Shaping a nanobody against TFB5

A binder at this site must pair with the polar backbone of an exposed strand, cover hydrophobic side chains on that strand and a neighbouring helix, and accommodate the charges scattered around them. The target is the general transcription and DNA repair factor IIH subunit TFB5 from Heterotrichida. All structures and binding outcomes here are computed, and none has been measured.

Target sequence: MVKKSEGIFICCDEPIKQYLRYLDQNHKFIIRDLGEGQLFIRQDAIKSVKEWVEEYLDQQTFRKPESANNFTN

Starting nanobody, numbered sequentially along the chain: QVQLVESGGGSVQAGGSLRLSCAASGSIDSNYMMGWFRQAPGKEREGVAALRLRDGSTYYANSVKGRFTVSLDNAKNTVYLQMNSLKPEDTALYYCAAAAPITSRGGGPYAYPYWGQGTQVTVSA

This is the structural model for those sequences.
């Protein structure tokens, strides 16, 4: 087994990746941007990422915000 | 707890083909994504291909598009990586990984907490 680092690999659609990169500016949870829809993030950020993405998706479902977040589910 | 066992690695000349297998057991369901990662000496681990178990949706790294194909055998709970037109640059330790959706919505993003032990692929010039 190759030695594991202290984070977790995630993959996601590009709109969600862009959203997470925006949040990273203040929350500092992305360890490495791997390109092609892939991120390596702090493992302790998983709960926060879940909450952030769920709110993002709920906005797409219940109302259309004025923001640039006009992405599909 | 998910257990993943890779097989099918080996040595091949450039231009050749190999098929990797990843048998999954334990608490895995159709919401999971199964993926293949690789790590060459001196390089960071990178994603190669992935498949969502529920609907068969696939994802490929640009470096392998058109050469590699990921597929699923539901009856055996096994994911395959067919590697064609292999190049020396494909030499790496290949890992199977399983990911669950982070959200309760069932879509991405996906986190990969489960990994196999890896199978070596060596492509000689």
């Amino acid at each position: 087994m190759v030695k594991k680092s202290e984070g977790i690999f995630i993959c996601c659609d590009e709109p969600i990746k862009q959203y997470l990169r925006y949040l990273d500016q203040n929350h500092k949870f992305i360890i490495r941007d791997l390109g092609e829809g892939q991120l390596f993030i702090r493992q302790d950020a998983i709960k926060s990422v879940k909450e952030w993405v769920e709110e993002y998706l709920d906005q797409q479902t219940f109302r259309k915000p004025e923001s640039a977040n006009n992405f599909t589910n | 707890q998910v257990q993943l066992v890779e097989s099918g690695g080996g040595s091949v000349q450039a231009g050749g083909s190999l098929r990797l297998s990843c048998a999954a057991s334990g608490s895995i369901d159709s919401n999971y994504m199964m993926g293949w990662f690789r790590q060459a000496p001196g390089k960071e681990r990178e994603g190669v291909a992935a498949l969502r178990l529920r609907d068969g949706s696939t994802y490929y790294a640009n470096s392998v598009k058109g050469r590699f194909t990921v597929s699923l055998d539901n009856a055996k709970n096994t994911v395959y990586l067919q590697m064609n037109s292999l190049k020396p640059e494909d030499t790496a330790l290949y890992y199977c990984a399983a990911a669950a959706p982070i959200t309760s919505r069932g879509g991405g993003p996906y986190a990969y907490p489960y990994w196999g032990q890896g199978t070596q692929v060596t492509v000689s010039a």

The binder's CDR3 loop runs along the target strand from Ile8 to Cys11 and across the helix from Lys50 to Asp58, while its framework meets the target's Phe9, Arg32, Glu36 and Gln38. Each variant is made from the best design so far, the incumbent, and compared with it. All mutations are in the binder.

The first variant combines Tyr110 to Leu with Ala111 to Glu in CDR3, and is predicted to underperform the incumbent. Tyr110 makes a backbone hydrogen bond with the target's Cys11, and Ala111 rests against its Ile8. The variant has no reliable pose. Leucine could keep a backbone bond, whereas glutamate puts charge beside a hydrocarbon, but this pair does not separate their effects.

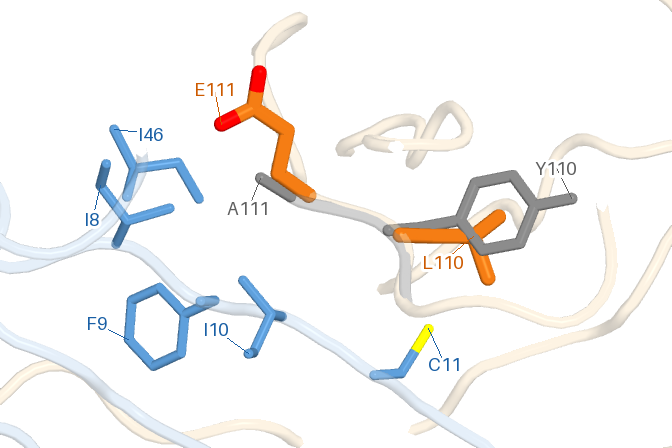
Tyr110 to Leu and Ala111 to Glu near the target's Ile8, Phe9 and Cys11, with old side chains gray, new ones orange and target residues blue. In every panel, a dashed line is a polar contact in that particular model; a bond that most other predictions lack is treated as absent in the text.

Mutating Arg105 to Tyr and Tyr112 to Arg greatly reduces predicted affinity. Arg105 lies against the target's Leu57 and forms a salt bridge with Asp58, while Tyr112 bonds to the backbone of Phe9 and packs against Phe9 and Cys11. The new residues cannot be placed with confidence, but giving up both a charge pair and aromatic packing is plausibly costly.

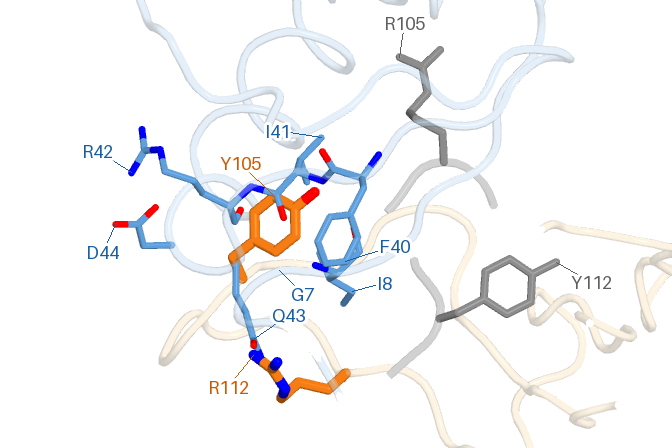
Arg105 to Tyr and Tyr112 to Arg, with the target's Ile8, Phe40 and Arg42.

With Thr103 to Ser and Arg105 to Gln, modelled binding seems weaker than the incumbent's. Thr103 sits on the target helix at Val53 and Glu54. Serine lacks its methyl group, and neutral glutamine cannot replace the salt bridge to Asp58. Either loss might matter, and the pose is too uncertain to say which.

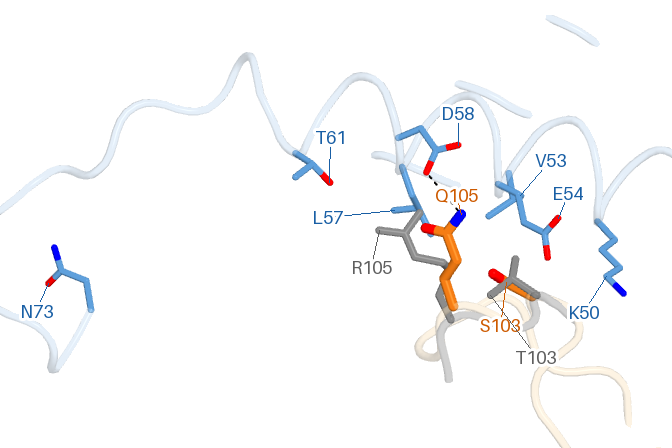
Thr103 to Ser and Arg105 to Gln beside the target's Val53, Glu54, Leu57 and Asp58.

The Tyr59 to Arg variant, in CDR2, is expected to bind less strongly than the incumbent. Tyr59 has no steady contact with the target and the variant has no dependable pose, so the contacts do not explain this result.

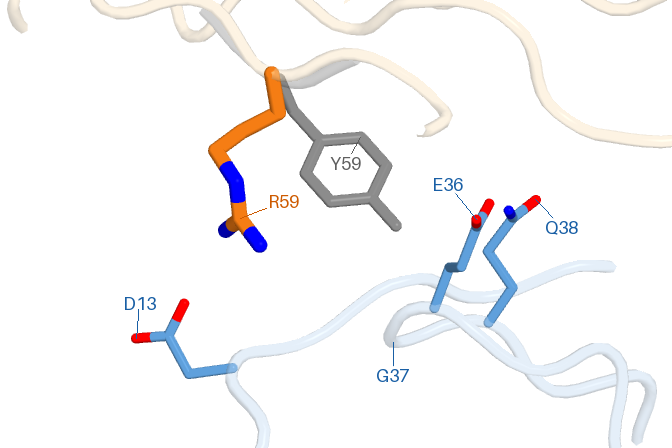
Tyr59 to Arg near the target's Asp13, Glu36 and Gln38.

Ile102 to Asp, in CDR3, falls far behind the incumbent in the prediction. Isoleucine packs against the target's Lys50. Aspartate might look like a partner for lysine, yet no convincing pose emerges. The position probably needs nonpolar contact, which the long carbon chain of a lysine can also offer.

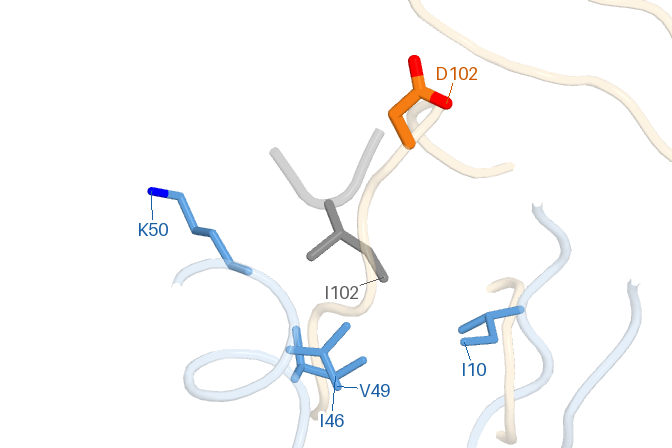
Ile102 to Asp among the target's Ile10, Ile46, Val49 and Lys50.

Ala111 to Glu, now on its own, lowers computed affinity. The pose is again uncertain, but a carboxylate is a poor substitute for a methyl group against the target's Ile8, as it must shed water without gaining a partner. This mutation could account for the first variant's decline.

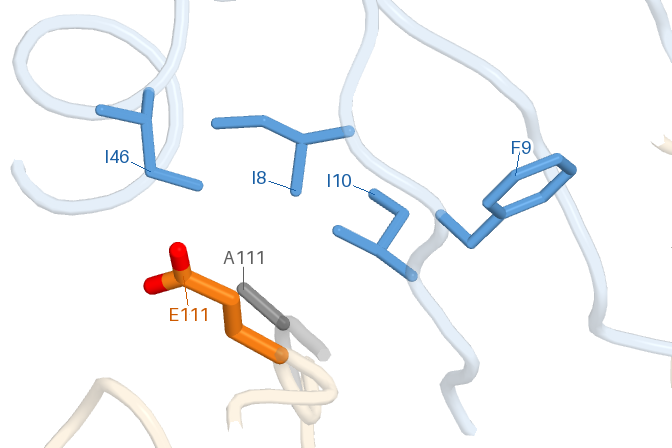
Ala111 to Glu beside the target's Ile8, Phe9, Ile10 and Ile46.

For Tyr59 to Arg together with Gly108 to Leu, predicted binding is far stronger, and this variant becomes the incumbent. Gly108, in CDR3, only grazes the target's Ile16 and Val53, whereas leucine lies across Cys11, Cys12 and Asp13. Arg59 donates a hydrogen bond to the backbone of Glu36. Since Arg59 alone was unfavorable, the new leucine packing is the likelier source of the gain, although the two may cooperate.

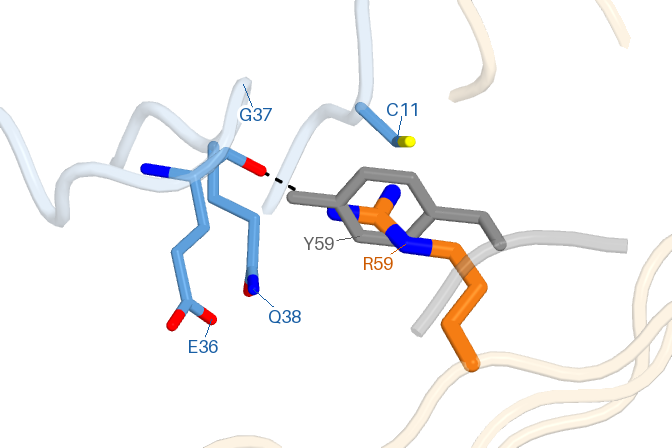
Tyr59 to Arg near the target's Cys11, Glu36 and Gln38.

The Ser104 to Thr variant is expected to bind about as strongly as the incumbent and is not kept. Both residues hydrogen-bond to the target's Glu54 through backbone and side chain. The hydroxyl is preserved, and the extra methyl apparently adds little.

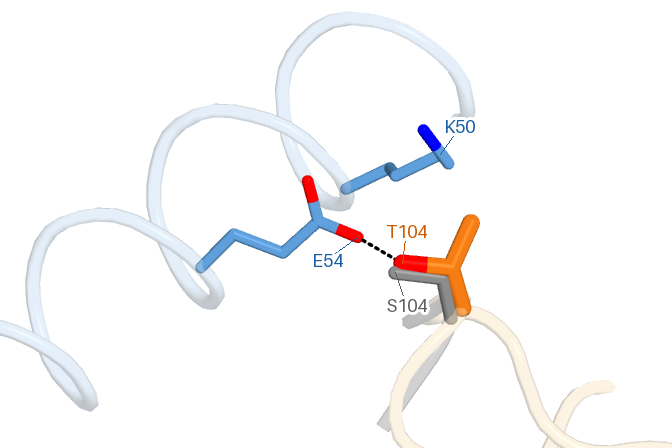
Ser104 to Thr beside the target's Lys50 and Glu54.

Ile102 to Asn with Tyr112 to Ser is predicted to underperform by a wide margin. In the incumbent, Ile102 nestles among the target's Ile10, Ile46 and Lys50, and Tyr112 covers Phe9. The variant yields no trustworthy pose. Both mutations trade packing surface for a small polar group, and either could be responsible.

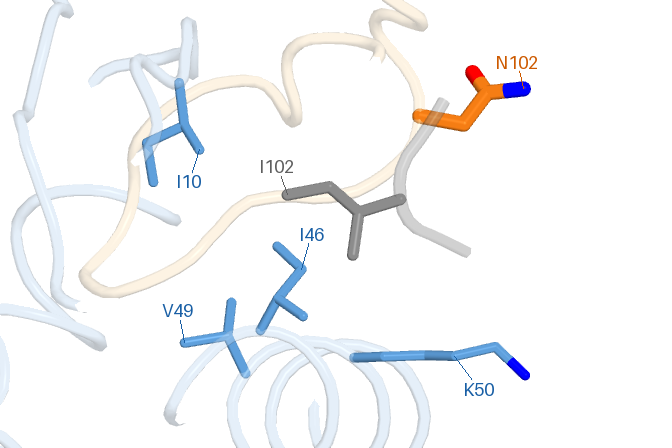
Ile102 to Asn among the target's Ile10, Ile46, Val49 and Lys50.

Changing Leu108 to Ile and Ala111 to Ser sharply reduces modelled affinity. Isoleucine still meets the target's Cys12 and Asp13 but loses Cys11, perhaps because it branches closer to the backbone. Serine merely brushes Ile8 and its neighbours, where alanine packed. Two conservative mutations each loosen a contact, and their shares of the loss are unknown.

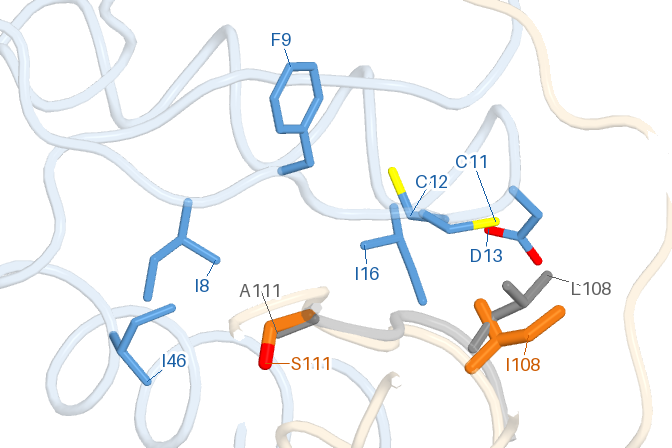
Leu108 to Ile and Ala111 to Ser with the target's Ile8, Cys11, Cys12 and Asp13.

With Arg59 to Val and Pro113 to Asp, computed binding seems level with the incumbent, which stays. Valine gives up the hydrogen bond to the target's Glu36, and position 113 in CDR3 has no steady contact before or after. Unless the mutations offset each other, that bond contributes little.

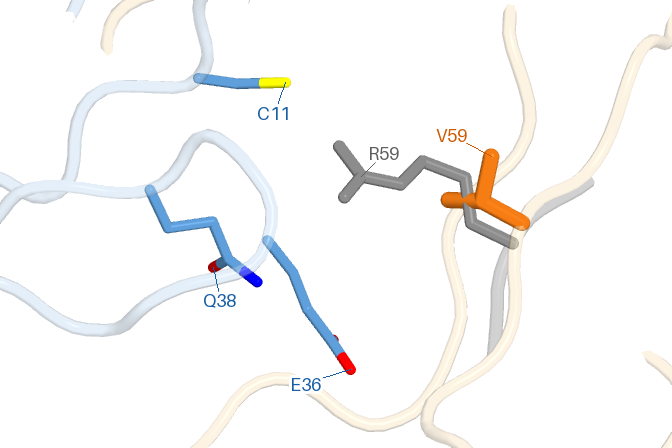
Arg59 to Val near the target's Cys11, Glu36 and Gln38.

The Leu108 to Tyr variant is predicted to bind more strongly and becomes the incumbent. Tyrosine covers the same target residues, Cys11, Cys12 and Asp13, and the binder's Arg59 gains a hydrogen bond to the backbone of Cys12. A broad, flat ring may fit this stretch better and help settle the arginine nearby.

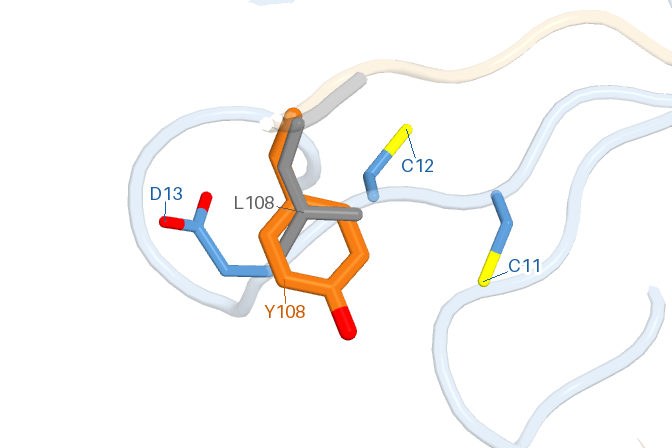
Leu108 to Tyr against the target's Cys11, Cys12 and Asp13.

Tyr108 to Lys ranks far below the incumbent in predicted binding. Lysine keeps contact with the target's Cys12 and forms a salt bridge with Asp13, but leaves Cys11. The binder's Met33 and Arg59 also lose Cys11, and Arg59 loses its bond to Cys12. An exposed charge pair seems poor compensation for this cluster of contacts.

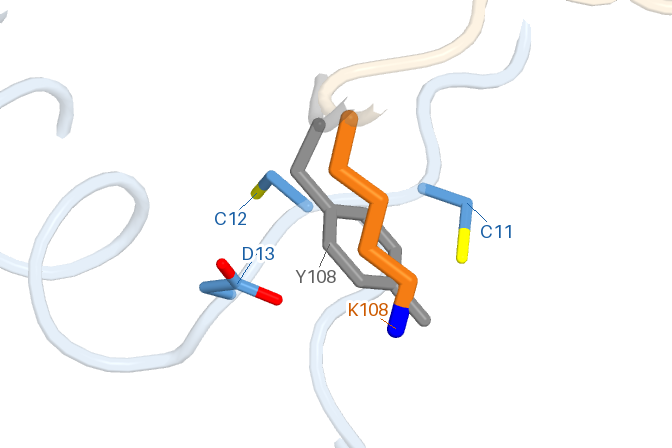
Tyr108 to Lys against the target's Cys11, Cys12 and Asp13.

Thr103 to Val with Pro113 to Lys enhances predicted affinity, and both mutations pass into the new incumbent. Valine meets the target's Val53 and Glu54 as threonine did, with a methyl in place of the hydroxyl, which may suit Val53 better. Lys113, like the proline, makes no steady contact. It could still affect loop shape or overall charge, so neither mutation can take sole credit.

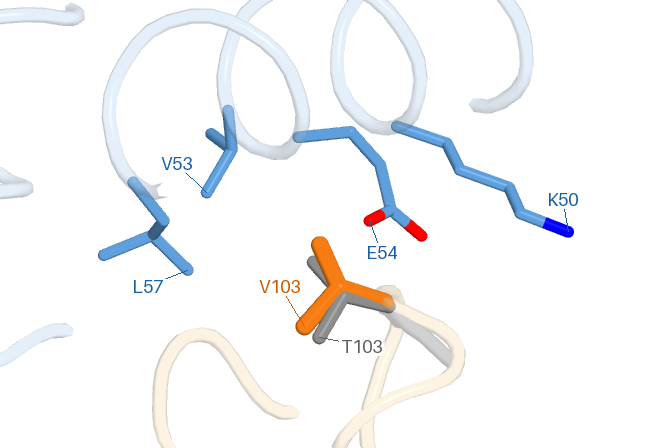
Thr103 to Val beside the target's Lys50, Val53, Glu54 and Leu57.

For Tyr112 to Phe, modelled binding seems level with the incumbent, and tyrosine is retained. Phenylalanine preserves both the backbone hydrogen bond and the packing with the target's Phe9, suggesting that the hydroxyl is dispensable.

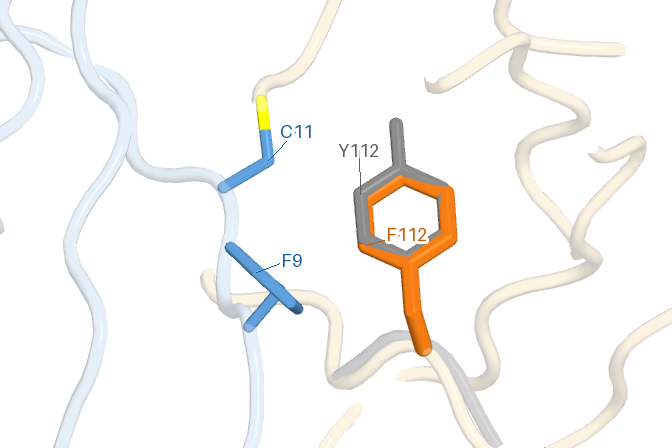
Tyr112 to Phe beside the target's Phe9 and Cys11.

The variant with Met33 to Phe, in CDR1, and Pro109 to Met, in CDR3, is expected to bind much less strongly. Phe33 still touches the target's Cys11. Met109 keeps Val53 but exchanges Ile16 for Cys12 and Val49. Elsewhere, the binder's Arg105 and Tyr108 gain contacts with Leu57, and Tyr110 packs against Cys11. However, Arg59 loses Cys11, Ile102 loses Val49, and Asn62 loses its hydrogen bond to Glu36. Added bulk or the loss of proline's rigidity may be shifting the whole fit.

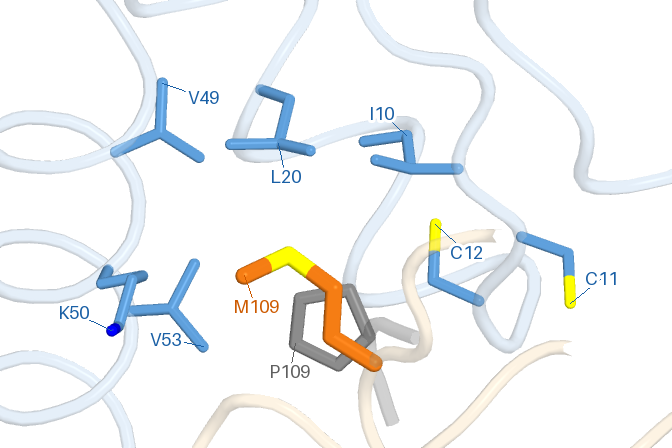
Pro109 to Met among the target's Cys12, Val49 and Val53.

Tyr112 to Arg alone is predicted to underperform the incumbent. The backbone hydrogen bond to the target's Phe9 survives, but the side-chain packing disappears. Together with the phenylalanine result, this points to the aromatic ring as the useful feature.

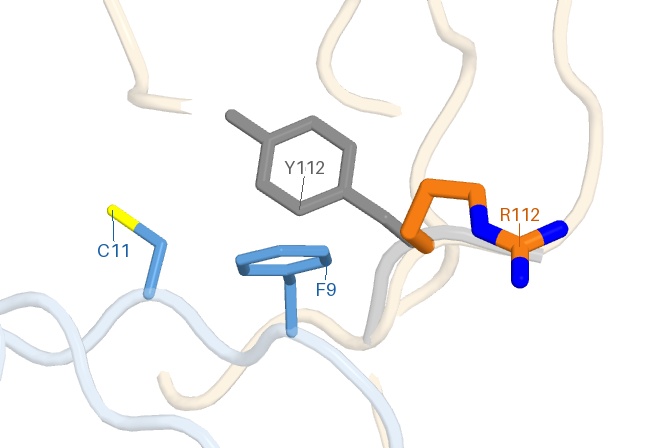
Tyr112 to Arg beside the target's Phe9 and Cys11.

Met33 to Leu with Arg59 to Ile leaves computed affinity about unchanged and is not adopted. Leucine maintains the contact with the target's Cys11. Isoleucine gives up arginine's contact with Cys11 and its bonds to Cys12 and Glu36, packing against Glu36 instead, while the binder's Tyr112 picks up Ile10 and Cys11. The new packing may balance the lost bonds.

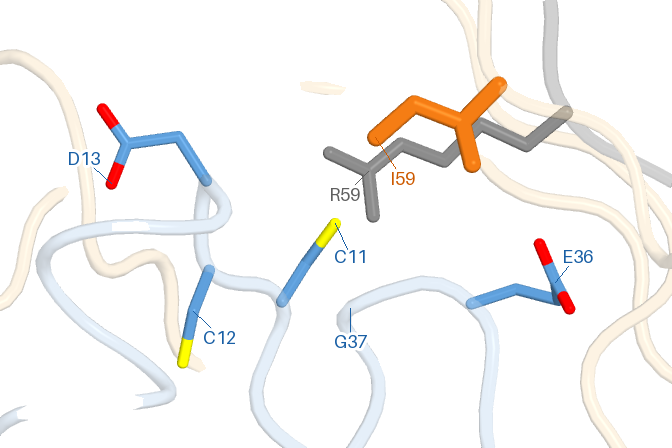
Arg59 to Ile near the target's Cys11, Cys12 and Glu36.

The best design overall carries Tyr59 to Arg, Thr103 to Val, Gly108 to Tyr and Pro113 to Lys. It is predicted to bind far more strongly than the starting nanobody, with a confidently modelled interface.

Final sequence: QVQLVESGGGSVQAGGSLRLSCAASGSIDSNYMMGWFRQAPGKEREGVAALRLRDGSTRYANSVKGRFTVSLDNAKNTVYLQMNSLKPEDTALYYCAAAAPIVSRGGYPYAYKYWGQGTQVTVSA

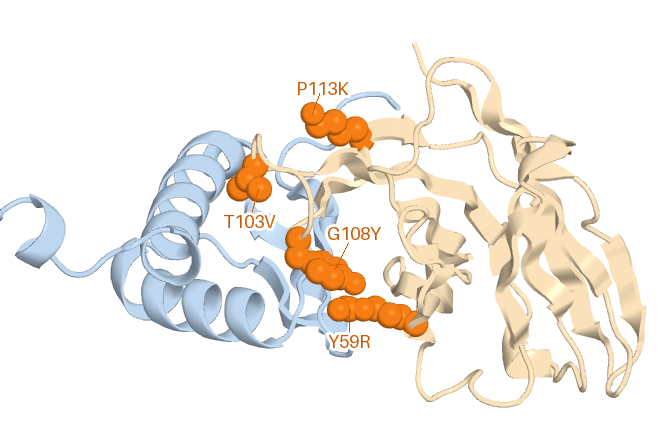
The final complex, with the target pale blue, the binder pale orange and the side chains that differ from the start as orange spheres.

The predictions favor a binder whose CDR3 pairs with the target strand through the backbone at positions 110 and 112 and surrounds it with well-fitting side chains. Position 108 does best with tyrosine, followed by leucine, covering the target's Cys11 as well as Cys12 and Asp13. Position 112 wants an aromatic ring against Phe9, which the binder's Phe37, Arg45 and Trp115 also contact. Small, nonpolar Ala111 suits the target's Ile8, and hydrophobic Ile102 suits the patch formed by Ile10, Val49 and Lys50.

Along the target helix, the favored design holds Val103 and Pro109 against Val53, a hydroxyl at 104 for Glu54, and Arg105 for Asp58, although positions 103, 105 and 109 were changed only in pairs. Positions 59 and 113 appear more tolerant. The predictions argue against acids at 102 or 111, against replacing the ring at 108 or 112 with a basic side chain, and against trading close packing around Cys11 for a salt bridge.